Researcher: The surface our nanobody covers on the DUF6881 domain-containing protein from Chitinophaga is a patch of largely hydrophobic strand residues, bordered by a short helix and loops bearing acidic side chains.

The target sequence is: MEYLKISWLHRFEDQPIFLYSEIDNQRFENRKIEIYEDGSFGIANCNFHFGGTALSDLVMPEIADISGDKQFFPELITQAEFELIWNQYYYFLS

The starting nanobody is: QVQLVESGGGLVQAEGSLRLSCLVSGDVGYASSMGWYRQAPGKQREFVARIIWGISIRYADSVRGRFTISKDNSKKTLYLQMGSLQPEDTAVYYCRLLDEDDYWGQGTQVTVSS

Folding the sequences together gives this model.
């Protein structure tokens, strides 16, 4: 599993500012978190989705390709960091 | 200057399919997010689908499973494949491109008859 955080620099209220993905060995998403500037959010896994967020069925681009867009700031994060963010939002809903 | 031109709209019977296209022209440095919105008569414009540079796709709940958004960067074209169309999908469909600025097309009419 690989864990990706993408910070997206923009001025639009209806687009996420942080995107978190848990990605398998074939670079498909297993879990996703989208966070908006106003604190609203979306999360998804294979059995659950909230806030309009759904798992992409696309192969996730490599970090080098993502960082080719000047507004995107991708970084690899640890599983521990991903789980902390996921548990914050997931258990808020339950 | 950036221009978005939608095409592919028209009249279709219920349960039918249409494919909308949005051609991006002009000097676009990069496109971070593209999407489709629609506006039925007397209603506010509503979100339909969005793609963020190959890393995220989102659909409105009302179209999930019936519509598919995609883009072809080599052709500078955004697509919306619409299936299982119903009369409530009748609207003007607008293409949106977000980078440093917010760009909208002129819209293409989709009419679904019962």

Modeller: Numbering runs sequentially along each chain, without an antibody scheme. All structures and outcomes here are predictions, not measurements of binding. Each mutant is compared with the incumbent, the best design so far.

Researcher: In the binder's CDR2, Arg50 forms a salt bridge with target Glu34. What does R50Y do?

Modeller: The calculation has no preference. Tyr50 rests against target Gln15, and binder Ser33 loses its hydrogen bond to that residue. The salt bridge seems dispensable.

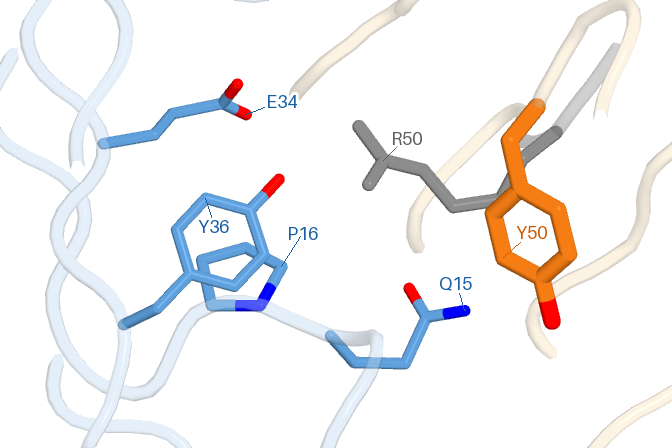
R50Y beside target Gln15, Glu34 and Tyr36, with the old side chain gray, the new one orange and target residues blue. Only one of the repeated predictions is pictured each time, with dashes for its possible hydrogen bonds; a bond that most other predictions lack is treated as absent in the text.

Researcher: Binder Ile52 sits against target Trp8, Pro16 and Phe72, and Ile55 against Ile6, Met60, Pro61, Ile66 and Phe72. What about I52Y with I55Y?

Modeller: The pair is strongly disfavored, and no reliable binding pose emerges. The tyrosines may crowd this hydrophobic patch, though either could be responsible.

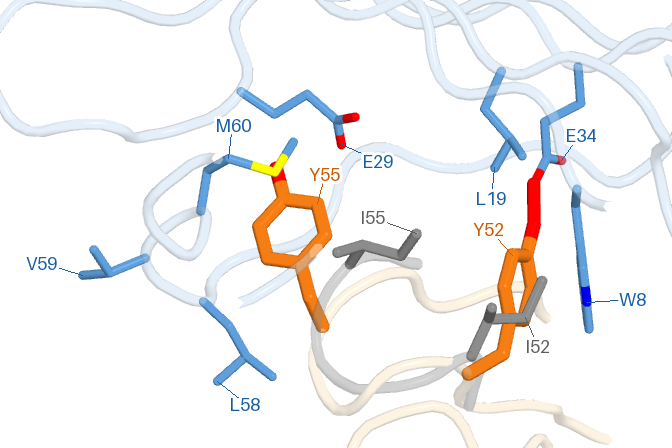
I52Y and I55Y near target Trp8, Leu19 and Met60.

Researcher: Suppose Ile55 changes through I55L, together with Y30S in CDR1, where the tyrosine leans on target Asp69?

Modeller: That mutant is neither favored nor disfavored. Ser30 hydrogen-bonds to Asp69, and Leu55 keeps the isoleucine's hydrophobic partners except Met60, so both appear to be adequate stand-ins.

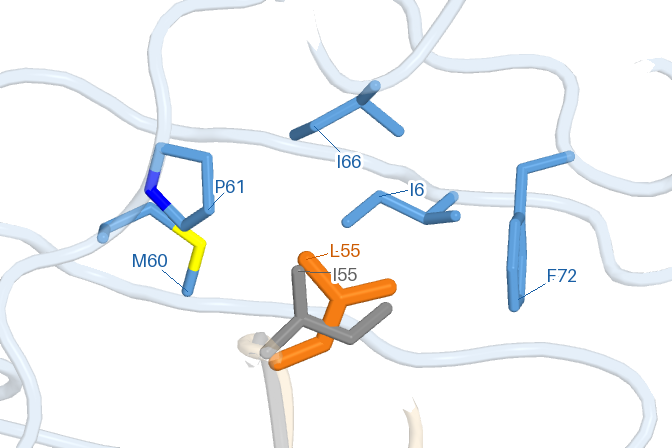
I55L among target Ile6, Met60, Pro61, Ile66 and Phe72.

Researcher: Binder Ser56 hydrogen-bonds to target Glu34. How does S56N fare alongside I55L?

Modeller: The calculation disfavors it. Asn56 gives up that bond and lies against target Leu19 and Lys32, while Leu55 loses the isoleucine's backbone bond to Lys32. Since I55L was tolerated before, I suspect the larger asparagine.

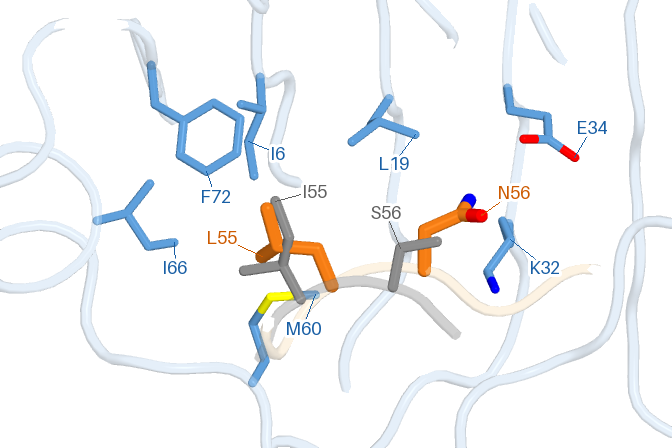
I55L and S56N near target Ile6, Leu19, Lys32 and Glu34.

Researcher: And S56I alone, at that same Glu34 contact?

Modeller: It is heavily disfavored, leaving no dependable model of the complex. Isoleucine is branched and has no hydroxyl, which suggests this spot needs something small and polar.

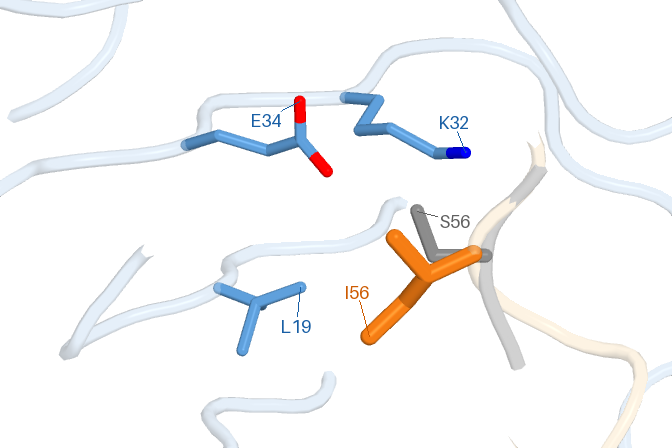
S56I beside target Leu19, Lys32 and Glu34.

Researcher: In CDR3, Asp99 hydrogen-bonds through its backbone to target Gln71. What happens with D99S?

Modeller: The calculation is indifferent. Ser99 only grazes target Phe12 and Gln71, while binder Trp53 gains a hydrogen bond to target Asp69. The carboxylate at 99 probably contributes little.

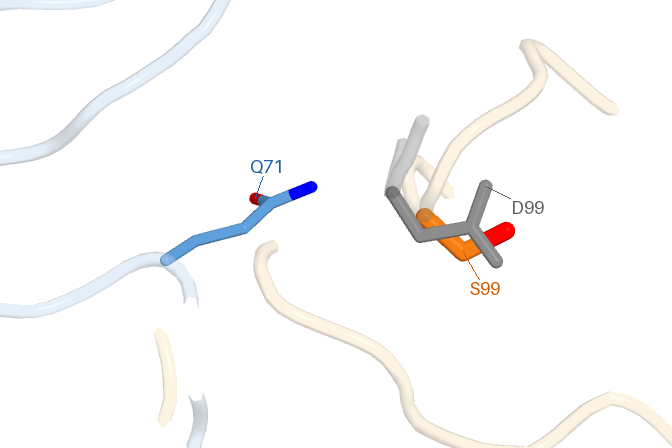
D99S next to target Gln71.

Researcher: Nearby, binder Asp102 lies against target Phe12. What about D102Y?

Modeller: This replacement is disfavored. Tyr102 hardly reaches Phe12, and binder Ser33 loses target Trp8 and Gln15, despite new bonds elsewhere. The bulky ring may shift how the nanobody sits.

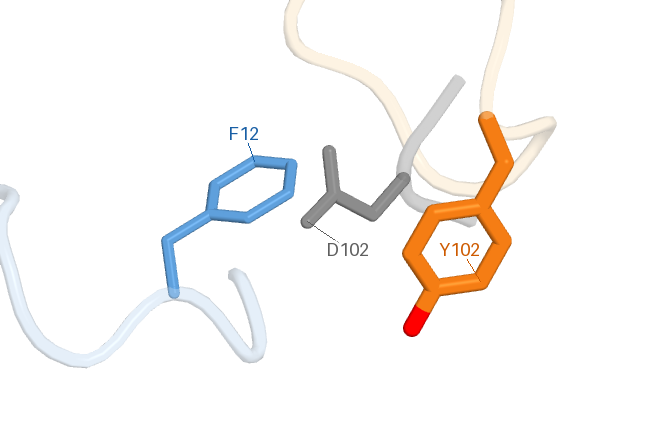
D102Y next to target Phe12.

Researcher: Returning to Asp99 and its backbone bond to Gln71, how does D99F do?

Modeller: It comes out level with the incumbent. Phe99 finds no lasting partner on the target, so the ring apparently has nothing to add.

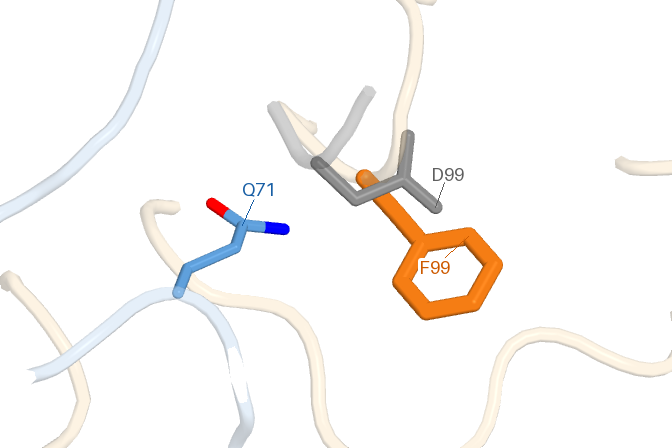
D99F near target Gln71.

Researcher: Binder Gly29 has no stable contact, and Gly54 just brushes target Leu58 and Pro61. What of G29S with G54D?

Modeller: The calculation favors this mutant, and it becomes the incumbent. Asp54 settles against Pro61, while Ser29 still has no regular partner. Replacing glycines may steady the loops, but the two effects cannot be separated.

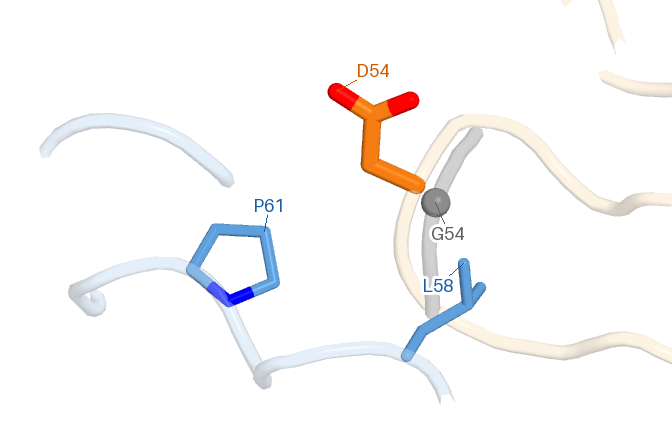
G54D beside target Leu58 and Pro61.

Researcher: On that background, what if R50S and D99V replace the residues bonded to target Glu34 and Gln71?

Modeller: Neither version is preferred. Ser50 and Val99 have little or no contact with the target, but binder Arg58 takes up a salt bridge with Glu34, which may compensate.

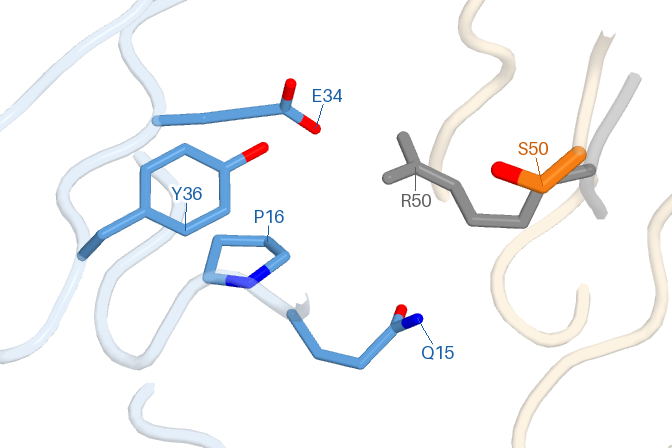
R50S near target Gln15, Glu34 and Tyr36.

Researcher: Binder Arg58 hydrogen-bonds to target Tyr36 and the Gly51 backbone, and rests on Gly52. Glu100 bonds through its backbone to target Arg11. How about R58P with E100Q?

Modeller: They are sharply disfavored. Gln100 keeps its backbone bond, but Pro58 loses the arginine's hydrogen bonds, and binder Arg50 parts from Glu34. Proline, which can distort a strand, is the likelier cause, although the lost charge at 100 could matter.

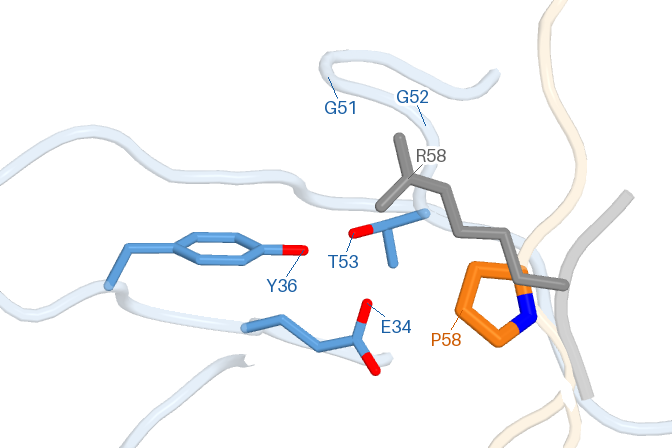
R58P near target Tyr36, Gly51 and Gly52.

Researcher: Binder Ser32 touches target Trp8 and hydrogen-bonds to Gln71. What does S32N do with I52Y, whose isoleucine also meets Trp8?

Modeller: The calculation disfavors them by a wide margin and yields no trustworthy pose. Both mutants containing Tyr52 behave this way, hinting at too little room for its ring, though it never appears alone.

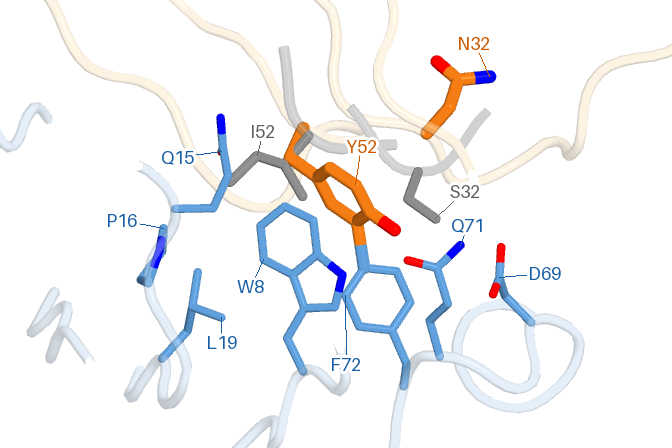
S32N and I52Y around target Trp8, Pro16, Gln71 and Phe72.

Researcher: Binder Trp53 covers target Pro61, Asp65, Ile66 and Phe72. What about W53G, with S32A at the Trp8 and Gln71 contact?

Modeller: The calculation treats this as a tie. Ala32 keeps Trp8 but loses the hydrogen bond, Gly53 merely skims Phe72, and binder Ser56 gains a bond to target Lys32. The contacts don't explain why losing so large a ring costs so little.

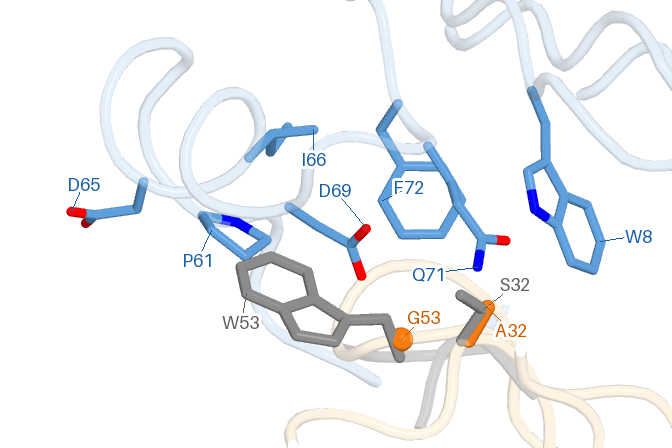
S32A and W53G near target Trp8, Ile66, Gln71 and Phe72.

Researcher: What does R58K do to the arginine's hold on target Tyr36, Gly51 and Gly52?

Modeller: It is favored and joins the incumbent. Lys58 keeps Tyr36 and Gly52 while releasing Gly51. Binder Ile57 and Tyr59 now pair backbone to backbone with target Ala54 and Gly52, respectively. The slimmer lysine plausibly lets the chains draw together while retaining a positive charge.

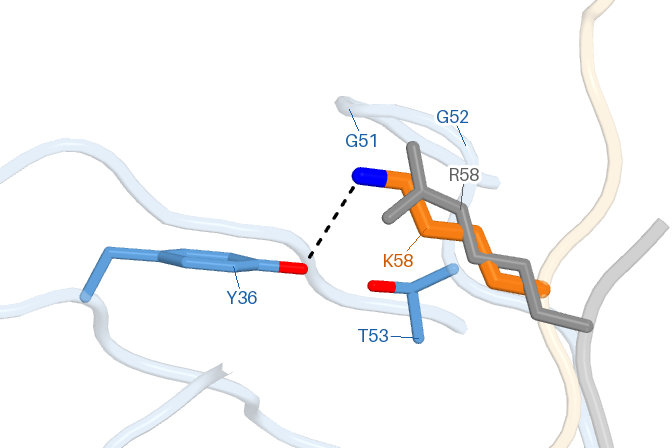
R58K beside target Tyr36, Gly51, Gly52 and Thr53.

Researcher: Binder Ser32 and Ser33 both touch target Trp8, and Ser33 hydrogen-bonds to Gln15. How do S32T and S33D fare?

Modeller: Together they are strongly disfavored. Thr32 loses Trp8, Asp33 keeps both partners, and binder Arg64 slips from target Thr53 and Ala54. Branching at 32 may fit poorly, or a new negative charge near target Asp14 may be unwelcome.

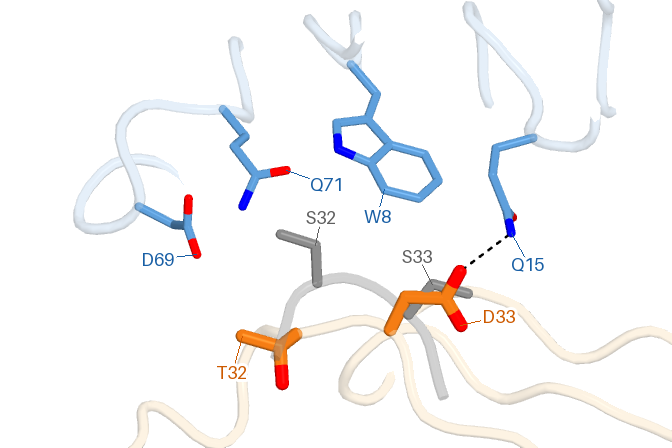
S32T and S33D near target Trp8, Gln15 and Gln71.

Researcher: Binder Tyr59 lies on target Ala54 and pairs with the Gly52 backbone. And Y59R?

Modeller: The calculation disfavors it. The backbone bond survives, but neither Arg59 nor binder Arg64 rests on Ala54. The flat ring probably covers that small residue better than a flexible, charged chain.

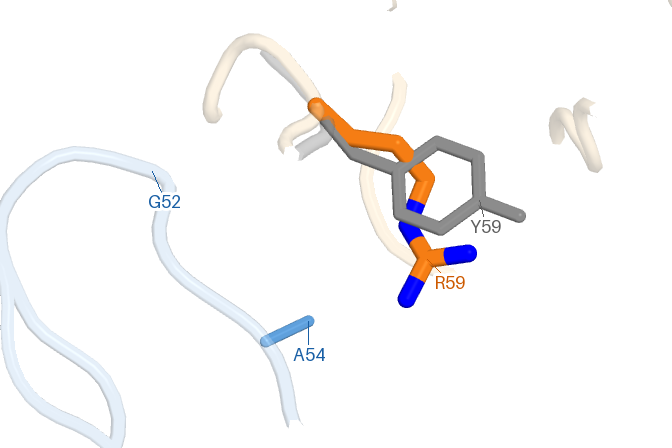
Y59R beside target Gly52 and Ala54.

Researcher: In the incumbent, Ile55 contacts target Ile6, Met60, Pro61 and Phe72, plus Lys32 through its backbone, and Asp102 scarcely meets Phe12. What about I55H with D102E?

Modeller: This mutant is strongly favored and replaces the incumbent. His55 lies against target Leu58 and Pro61, hydrogen-bonds to the Val59 backbone, and bonds through its own backbone to target Ser56. Glu102 reaches Phe12, and binder Ser32 gains target Asp69 and Phe72. Histidine's compact polar ring may suit the loop's exposed backbone, and glutamate's length may help, but neither can be credited alone.

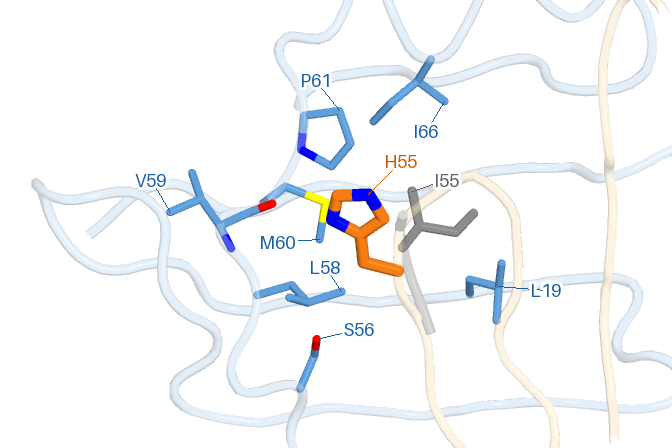
I55H near target Ser56, Leu58, Val59 and Pro61.

Researcher: Which design is best overall?

Modeller: That one, carrying G29S, G54D, I55H, R58K and D102E. The calculation favors it greatly over the start, and its predicted interface is confident.

Its sequence is: QVQLVESGGGLVQAEGSLRLSCLVSGDVSYASSMGWYRQAPGKQREFVARIIWDHSIKYADSVRGRFTISKDNSKKTLYLQMGSLQPEDTAVYYCRLLDEDEYWGQGTQVTVSS

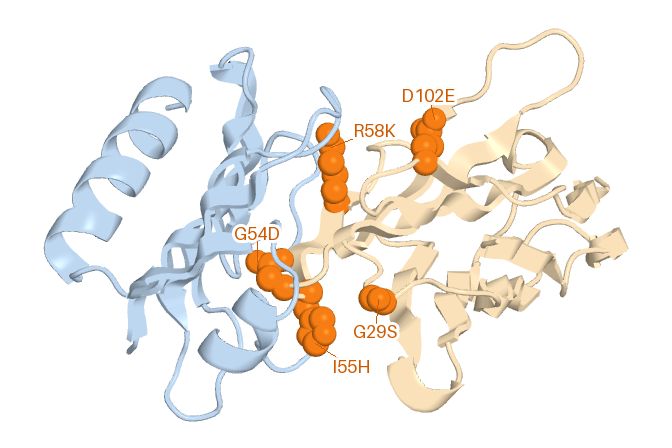
The final complex, with the target pale blue, the binder pale orange and side chains that differ from the start as orange spheres.

Researcher: So what does this target want from a binder?

Modeller: The predictions favor compact side chains around the target's Trp8 and Phe72: isoleucine at binder position 52, and small residues at 32 and 33. They favor serine at 56, lysine at 58 against target Tyr36, and tyrosine at 59 over target Ala54, with backbone pairing alongside.

At the edges, the preferred design has Asp54 in a salt bridge with target Lys32, His55 against the loop around target Val59, and Glu102 on target Phe12, though each arrived with another replacement. Binder Arg96 pairs with target Asp14, Glu100 with Lys70 and Asp101 with Arg11, but these salt bridges are not tested individually. Positions 30, 50, 53 and 99 appear forgiving.

The calculation argues against isoleucine at 56, arginine at 59 and tyrosine at 102. On the weaker evidence of paired replacements, it also discourages tyrosine at 52, asparagine at 56, proline at 58, and threonine at 32 combined with aspartate at 33.